# An antibody interface with phosphoribosyl-ATP pyrophosphatase

The target is phosphoribosyl-ATP pyrophosphatase from Pyrodictiaceae, an enzyme of histidine biosynthesis. The site considered here spans several helices and a connecting loop, and presents a mixture of charged and aromatic side chains to an antibody Fv. All structures and effects on binding come from a structure prediction model, so they are plausible estimates and not measurements.

Target sequence: MSTTLGFLDHLYKVVLDRIKNPRPGSYTATIAKQGLPFAVKKVLEESGELGIELLVGSRQRVVEEAADLLYHLLVALALKGVDVKDVAKELVKRHESRTR

Starting Fv: VH: EVQLVQSGAEVKKPGASVKVSCKASGYRFTKYYMHWVRQAPGQGLEWIGYIFLDLGQITYARKFQGRVTMTADTSTSTVYMELSSLRSEDTAVYYCARASFFSPFVLEYWGQGTLVTVSS VL: DVQVTQSPSSLSASVGDRVTITCRSSQSLLDSSGIQVLSWYLHKPGKAPQLLIYEASNRASGVPDRFSGSGSGTDFTLTISSLQPEDFATYYCQQDLTGTITFGQGTKVEIK

The predicted pose of the binder on its target:
Amino acid sequence: MSTTLGFLDHLYKVVLDRIKNPRPGSYTATIAKQGLPFAVKKVLEESGELGIELLVGSRQRVVEEAADLLYHLLVALALKGVDVKDVAKELVKRHESRTR
Amino acid sequence: EVQLVQSGAEVKKPGASVKVSCKASGYRFTKYYMHWVRQAPGQGLEWIGYIFLDLGQITYARKFQGRVTMTADTSTSTVYMELSSLRSEDTAVYYCARASFFSPFVLEYWGQGTLVTVSS
Amino acid sequence: DVQVTQSPSSLSASVGDRVTITCRSSQSLLDSSGIQVLSWYLHKPGKAPQLLIYEASNRASGVPDRFSGSGSGTDFTLTISSLQPEDFATYYCQQDLTGTITFGQGTKVEIK
């Protein structure tokens, strides 16, 4: 497994733990307490910001916004009960079968 | 480039208040935590608190509760720390420091510091 | 509050020496997700502090590889593998386990 893929699974587990065991000052716990609609709003917000940076931003700004988007996506998936591994599995199926 | 530029040195009398500013540039201002840390002469670093506008979070160290107020102006990308009822032991260099929401307590970038002198 | 205590309070060393500074916490800094919530900073007179290490062992961007962090639970170590002239500074550990920051009292590293 690549370091990139392993890290996303690891980060998802951290997100789950932040939701289950909230700590004072935890960003993830705060978003989770506001609920799935708020997490979805964050995903849409960060996707828009990434779009802007892809069009007119620097390489570093794109990296920052892409990371922000990925993190908030993991939070939203966790709140919906969707494991990031199932997303990866779906991508593998599509790549191998070309019909999914 | 990330930059944090603080207001100039201040001299105050005991019982007064001081308001130190920290102007941020080079990043999305509301998406990062801004902390305040001070160092009194001959002493170590002391954390005062943070403000994070994206989620409306403000936290103060217990020692400073009731005397410190943190505010921000998004139109100028500036954070303010106001410390009231000043005492001689509040003489210190005051720093602002930025942290990302990924690691809200990892102080990545620091302002140049503001010397506040409280003299009787 | 969680307390962290550094040892030694000061030390003298020569250029090229291996320097080791310890930080001990009053309680474990291992969070529920397996992250050690401890950071190390360098502070020189007249300059702003500089982040060196976060999460006990991760080197911050631009920090030379002679700096390394290790440890877990309550006992942590900052190591400078070969001390350089620019490494004269006071070093601070920091914990943030409970959503607030506490710094160690500092370790002053002097030449000679």

Numbering is sequential along each chain. Antibody residues are labelled VH or VL. Each mutant is made from, and compared with, the baseline, meaning the best design up to that point.

In the starting complex, VH Arg28 and Lys31 form salt bridges with a group of target glutamates. CDR-H2 and CDR-H3 meet target Tyr27, and CDR-H3 also reaches target Tyr71. The VL loops lie near target Asp17 and Arg23.

## The VL loops facing target Asp17 and Pro24

The first mutant, VL Thr98→Asp, places a negative charge at a CDR-L3 position that only grazes target Pro24. It is predicted to be harmless but no better, and threonine is retained. The aspartate makes the same marginal contact and forms no salt bridge with the nearby target Arg23.

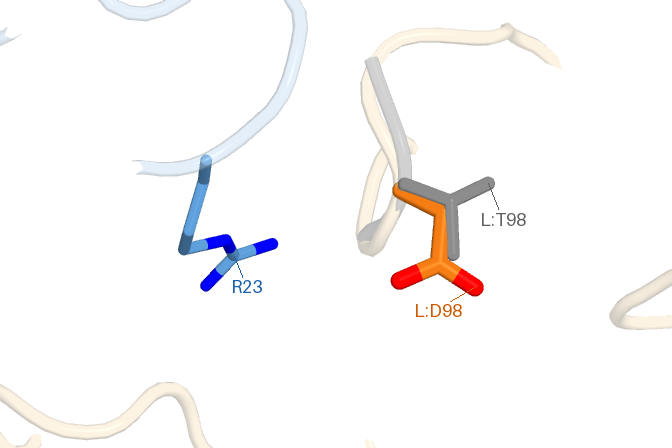
VL Thr98→Asp near target Arg23, with the old side chain in gray, the new one in orange and the target in blue. Throughout, dashed lines are the polar contacts of just the one model drawn; the text follows the consensus of the predictions, so the two can differ.

VL Ser32→Ala removes the hydroxyl from a CDR-L1 residue that hydrogen bonds to target Asp17. Predicted affinity decreases, so the serine stays. The mutant cannot be placed reliably on the target, which leaves its contacts unknown, but the loss of a donor to the carboxylate is a reasonable explanation.

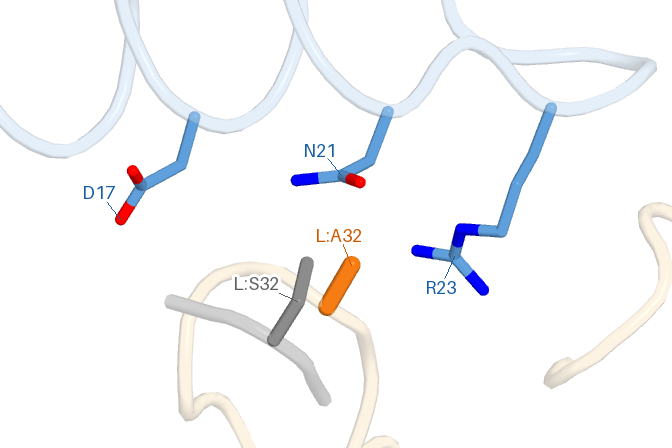
VL Ser32→Ala, shown with target Asp17, Asn21 and Arg23.

VL Ser33→Ala makes the same substitution at the adjacent residue, which rests against target Val14 and Asp17 and hydrogen bonds to the latter through its backbone. The mutation is predicted to boost binding and enters the baseline. Alanine keeps all of these contacts, while VH Leu55 gains one with target Ile31. Because the hydrogen bond uses the main chain, the hydroxyl is probably dispensable, and a methyl group may be less costly to bury.

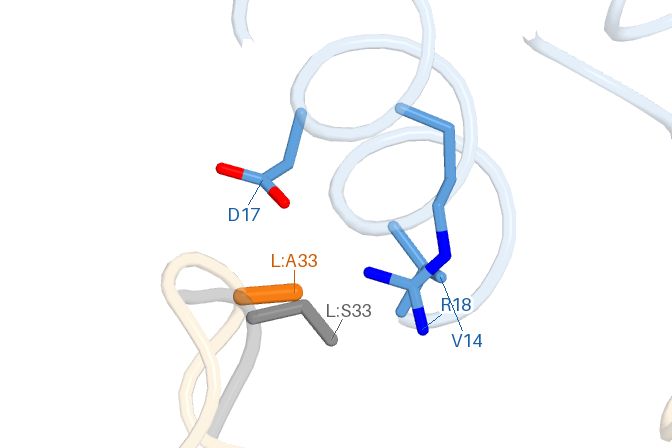
VL Ser33→Ala beside target Val14, Asp17 and Arg18.

In VL Thr98→Tyr, an aromatic ring replaces the threonine at the edge of target Pro24. Predicted affinity is essentially unchanged, and the baseline stands. The tyrosine only brushes target Arg23 and Pro24, apparently burying too little surface to matter.

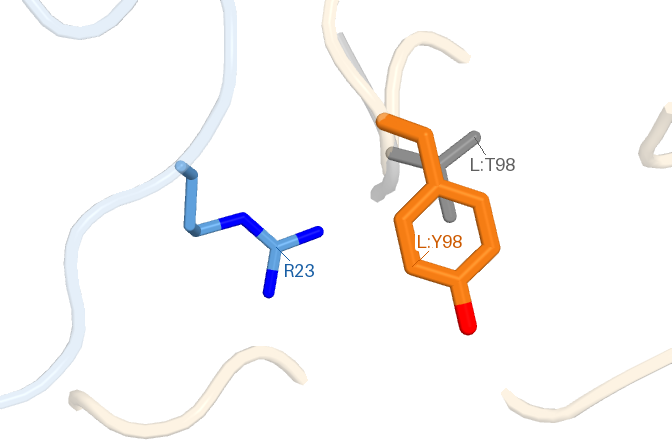
VL Thr98→Tyr near target Arg23.

## CDR-H3 and the VL side of the interface

VH Ser100→Asn alters a CDR-H3 residue with no consistent target contact. It is expected to enhance affinity and is carried forward. The asparagine does not engage the target either. Elsewhere, VH Arg28 shifts its packing from target Glu49 to Arg61, and VL Ala33 loses contact with target Val14. These changes do not clearly explain the gain, though an effect on loop conformation is possible.

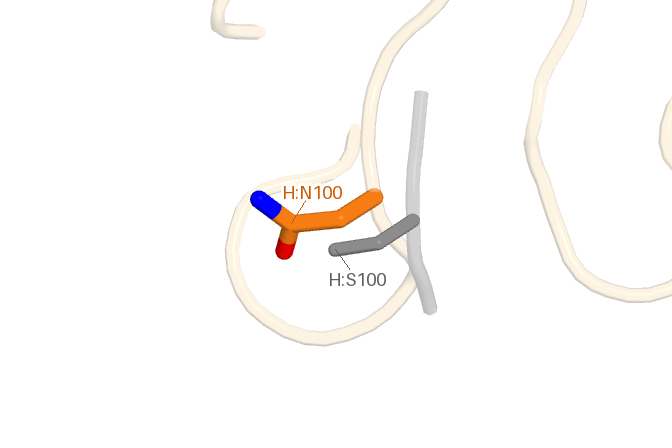
VH Ser100→Asn, with no target residue close enough to be drawn.

VL Asn58→Gln lengthens a CDR-L2 amide that has no stable partner on the target. The predicted effect is neutral, and the mutation is not kept. Glutamine remains similarly detached, and a new salt bridge between VL Asp96 and target Arg23 brings no evident benefit.

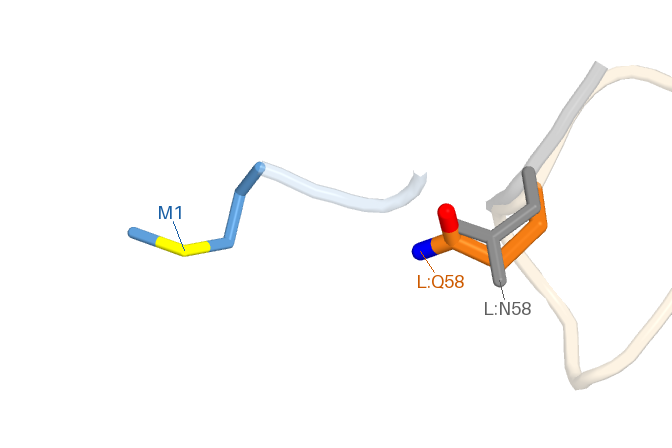
VL Asn58→Gln, shown with target Met1.

VL Ala33→His introduces a ring where alanine lies against target Asp17 and bonds to it through the backbone. This is predicted to be harmful, so alanine remains. The histidine hydrogen bonds to target Asp17 and spreads across Arg18, Asn21 and Arg23, and both VH Phe102 and VL Ser32 gain hydrogen bonds. However, VH Phe101 loses contact with target Asp68, and VH Arg28 with target Arg61. The larger side chain may shift how the Fv sits, giving a poorer fit despite the added contacts.

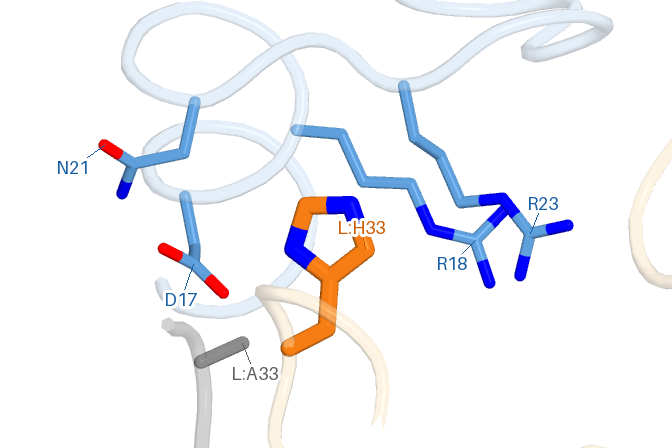
VL Ala33→His among target Asp17, Arg18, Asn21 and Arg23.

VL Glu55→Met removes a CDR-L2 charge that makes no lasting contact with the target. Binding is predicted to stay about the same, and glutamate is retained. The methionine reaches target Met1, but chain termini are often mobile and may offer little stable packing. VH Arg28 also trades its salt bridge with target Glu49 for a packing contact.

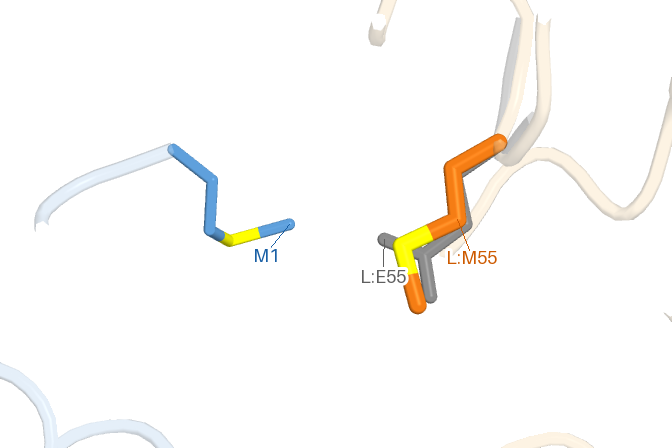
VL Glu55→Met near target Met1.

With VL Thr98→Trp, the threonine skirting target Pro24 gives way to the largest side chain. The mutation is predicted to be harmless, without improving on the baseline. Tryptophan makes only glancing contact with target Arg23 and Pro24. The similar results for aspartate, tyrosine and tryptophan suggest that this position is largely exposed to solvent.

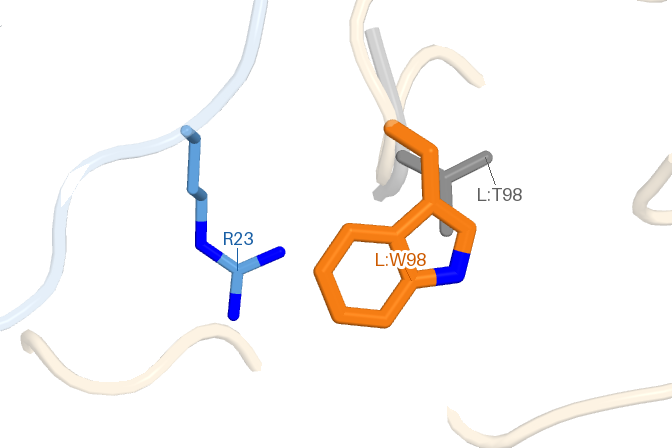
VL Thr98→Trp beside target Arg23.

VL Asn58→Ile puts a branched hydrophobic residue in place of the unengaged CDR-L2 asparagine. Predicted affinity holds steady, and the baseline is unchanged. Like glutamine, isoleucine finds no regular partner, consistent with a position outside the interface.

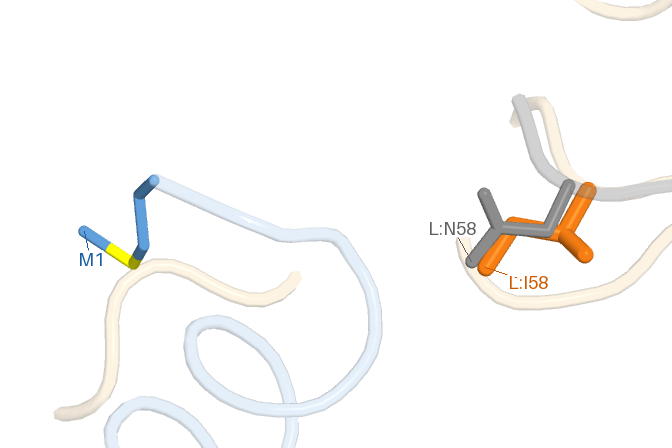
VL Asn58→Ile, shown with target Met1.

VL Gly99→Arg adds a long, charged side chain where CDR-L3 just reaches target Pro24. It is predicted to diminish binding and is discarded. The arginine lies against target Arg23 and Pro24. Bringing positive charges together may outweigh this extra packing, or the loop may need the backbone freedom of glycine.

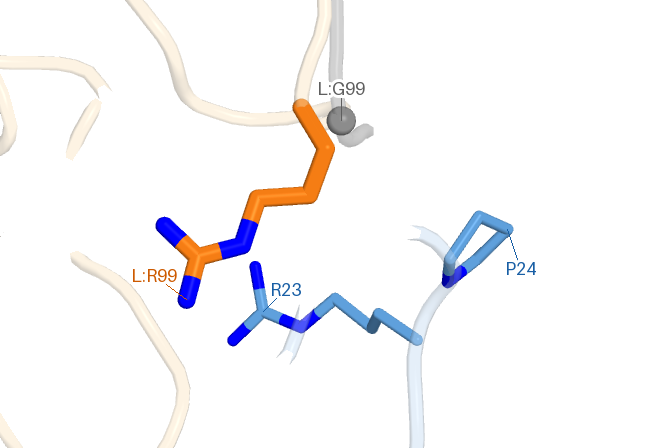
VL Gly99→Arg with target Arg23 and Pro24.

## The VH phenylalanines at target Tyr27 and Tyr71

VH Phe101→Ile replaces a CDR-H3 ring that contacts target Tyr27, Asp68, Tyr71 and His72. No appreciable change in affinity is expected, and phenylalanine stays. Isoleucine keeps only the contacts with the two tyrosines, which suggests that hydrophobic packing against them is the main contribution of this position.

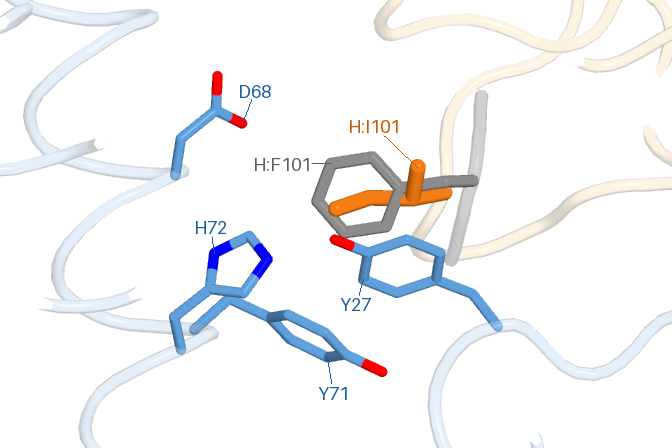
VH Phe101→Ile among target Tyr27, Asp68, Tyr71 and His72.

In CDR-H2, VH Phe52→Asp exchanges a ring resting on target Tyr27 for a short acidic side chain. Predicted affinity increases, making this mutant the baseline. The aspartate hardly reaches the tyrosine, but VH Lys31 gains salt bridges with target Glu49, Glu65 and Asp68 and is no longer close to the like charge of target Lys42. The benefit may therefore be indirect, with the smaller residue letting VH settle where its lysine is better paired.

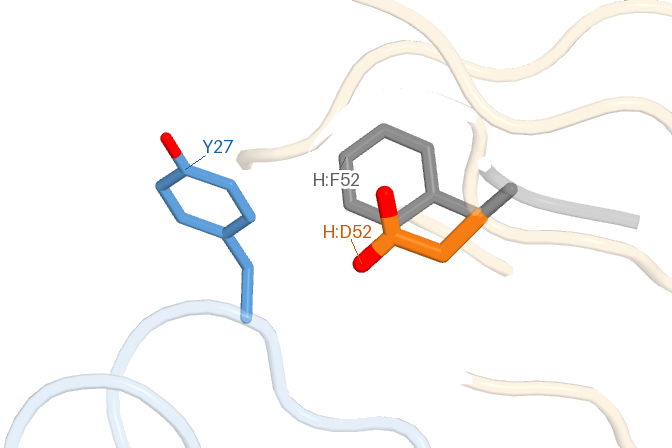
VH Phe52→Asp next to target Tyr27.

VH Phe102→Met changes a CDR-H3 residue that, in this baseline, contacts target Leu11, Val14 and Tyr71. The mutation is predicted to be helpful and is adopted. Methionine retains target Leu11 and Tyr71 but gives up Val14. The contacts alone do not explain the improvement, although a flexible nonpolar chain may fit this patch more easily than a rigid ring.

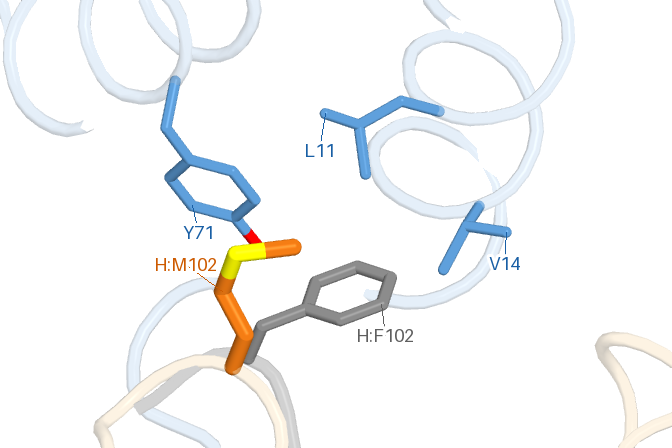
VH Phe102→Met with target Leu11, Val14 and Tyr71.

## The VL residues around target Arg23

VL Asp31→Gly removes a CDR-L1 carboxylate in faint contact with target Arg18 and Arg23. This is expected to reduce affinity, and aspartate is kept. Glycine has no persistent target contact, and VL Ser32 loses its packing against target Asn21. Gains elsewhere, including a backbone hydrogen bond from VH Met102 to target Arg18, do not compensate. The aspartate may attract the arginines at a distance, or help hold its loop in shape.

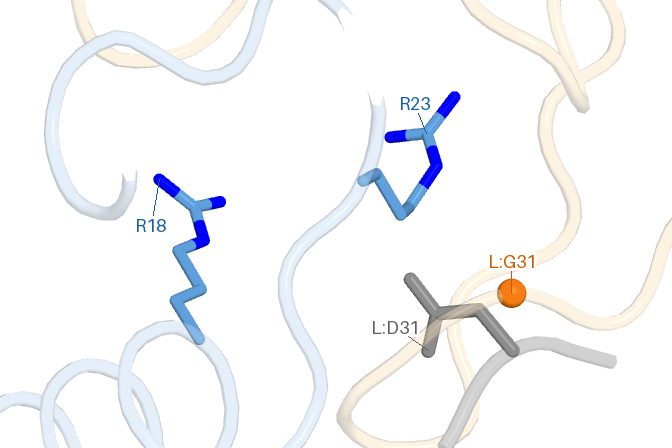
VL Asp31→Gly near target Arg18 and Arg23.

VL Leu97→Thr shortens a CDR-L3 residue whose backbone hydrogen bonds to target Arg23. The predicted effect on binding is negligible, leaving leucine in the baseline. With threonine, the hydrogen bond gives way to a light touch, so that bond does not appear essential.

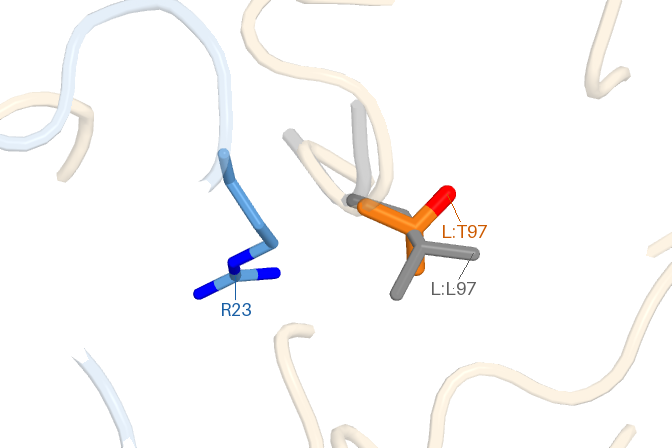
VL Leu97→Thr beside target Arg23.

## The VH contacts with target Leu11 and Lys42

VH Met102→Asp introduces a charge where methionine lies against target Leu11 and Tyr71. Predicted affinity decreases, and methionine is retained. Aspartate still meets the tyrosine but loses the leucine. Since phenylalanine and methionine both reach that leucine, the position probably favors a long nonpolar side chain over a short carboxylate that is costly to remove from water.

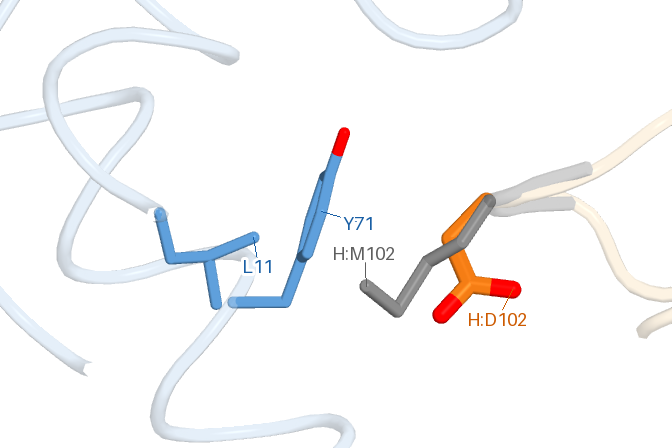
VH Met102→Asp with target Leu11 and Tyr71.

VH Asp54→Phe replaces a CDR-H2 residue that forms a salt bridge with target Lys42 and both touches and hydrogen bonds to target Tyr27, while lying near the like charge of target Glu46. The mutation is predicted to diminish binding and is not adopted. The ring contacts target Tyr27 and His72 but makes neither polar interaction, and VH Gln57 loses contact with target Gly25. The salt bridge and hydrogen bond seem to be worth more than the new packing and any relief of repulsion.

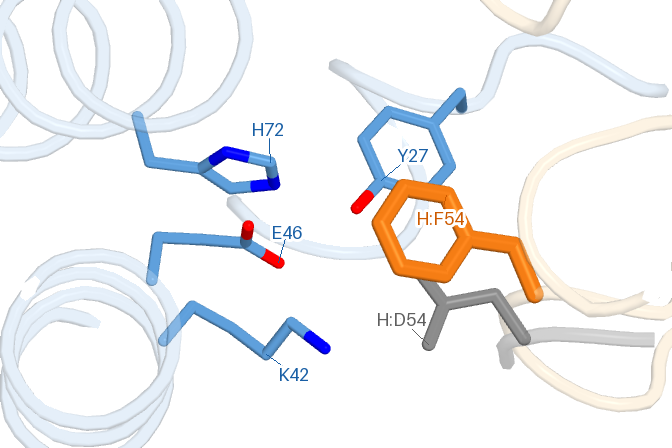
VH Asp54→Phe among target Tyr27, Lys42, Glu46 and His72.

## The interface as a whole

The best design combines VL Ser33→Ala with VH Ser100→Asn/Phe52→Asp/Phe102→Met. It is predicted to bind far better than the starting Fv, and its interface is modelled with confidence.

Final Fv: VH: EVQLVQSGAEVKKPGASVKVSCKASGYRFTKYYMHWVRQAPGQGLEWIGYIDLDLGQITYARKFQGRVTMTADTSTSTVYMELSSLRSEDTAVYYCARANFMSPFVLEYWGQGTLVTVSS VL: DVQVTQSPSSLSASVGDRVTITCRSSQSLLDSAGIQVLSWYLHKPGKAPQLLIYEASNRASGVPDRFSGSGSGTDFTLTISSLQPEDFATYYCQQDLTGTITFGQGTKVEIK

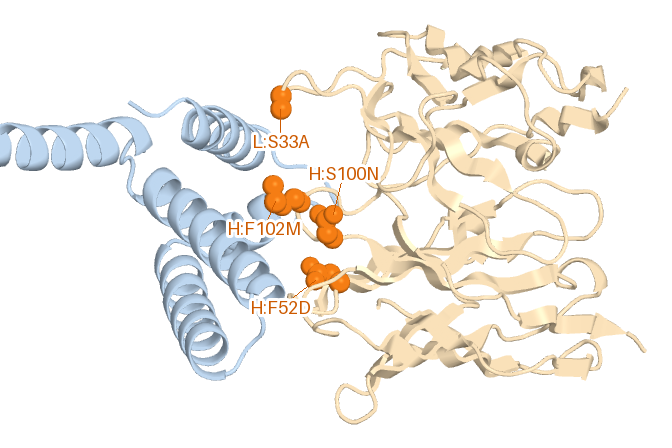
The whole final complex, with the target in pale blue, the Fv in pale orange and the side chains that differ from the start as orange spheres.

The predictions favor a binder that matches the charges on the target helices. VH Arg28 and Lys31 together pair with target Glu46, Glu49, Glu65 and Asp68, while the acid at VH 54 engages target Lys42 and Tyr27. At VH 52, aspartate is preferred to phenylalanine, possibly because it permits better charge pairing nearby.

The aromatic and aliphatic surfaces call for nonpolar partners. Phenylalanine or isoleucine serves at VH 101 against target Tyr27 and Tyr71, and methionine is the best residue tried at VH 102 against target Leu11 and Tyr71. VH Leu55 covers target Tyr27, Thr30 and Phe38, and VH Tyr33 and Gln57 add hydrogen bonds, although no mutant tests these three. Asparagine is favored over serine at VH 100 without a direct contact.

On the VL side, the predictions favor aspartate at 31, a serine hydroxyl at 32 for target Asp17, and a compact alanine at 33. VL 55, 58, 97 and 98 accept the substitutions tried but gain nothing from them. The changes predicted to be worth avoiding are stripping the polar groups from VL 31, VL 32 or VH 54, placing an acid at VH 102, and introducing a bulky residue such as histidine at VL 33 or arginine at VL 99.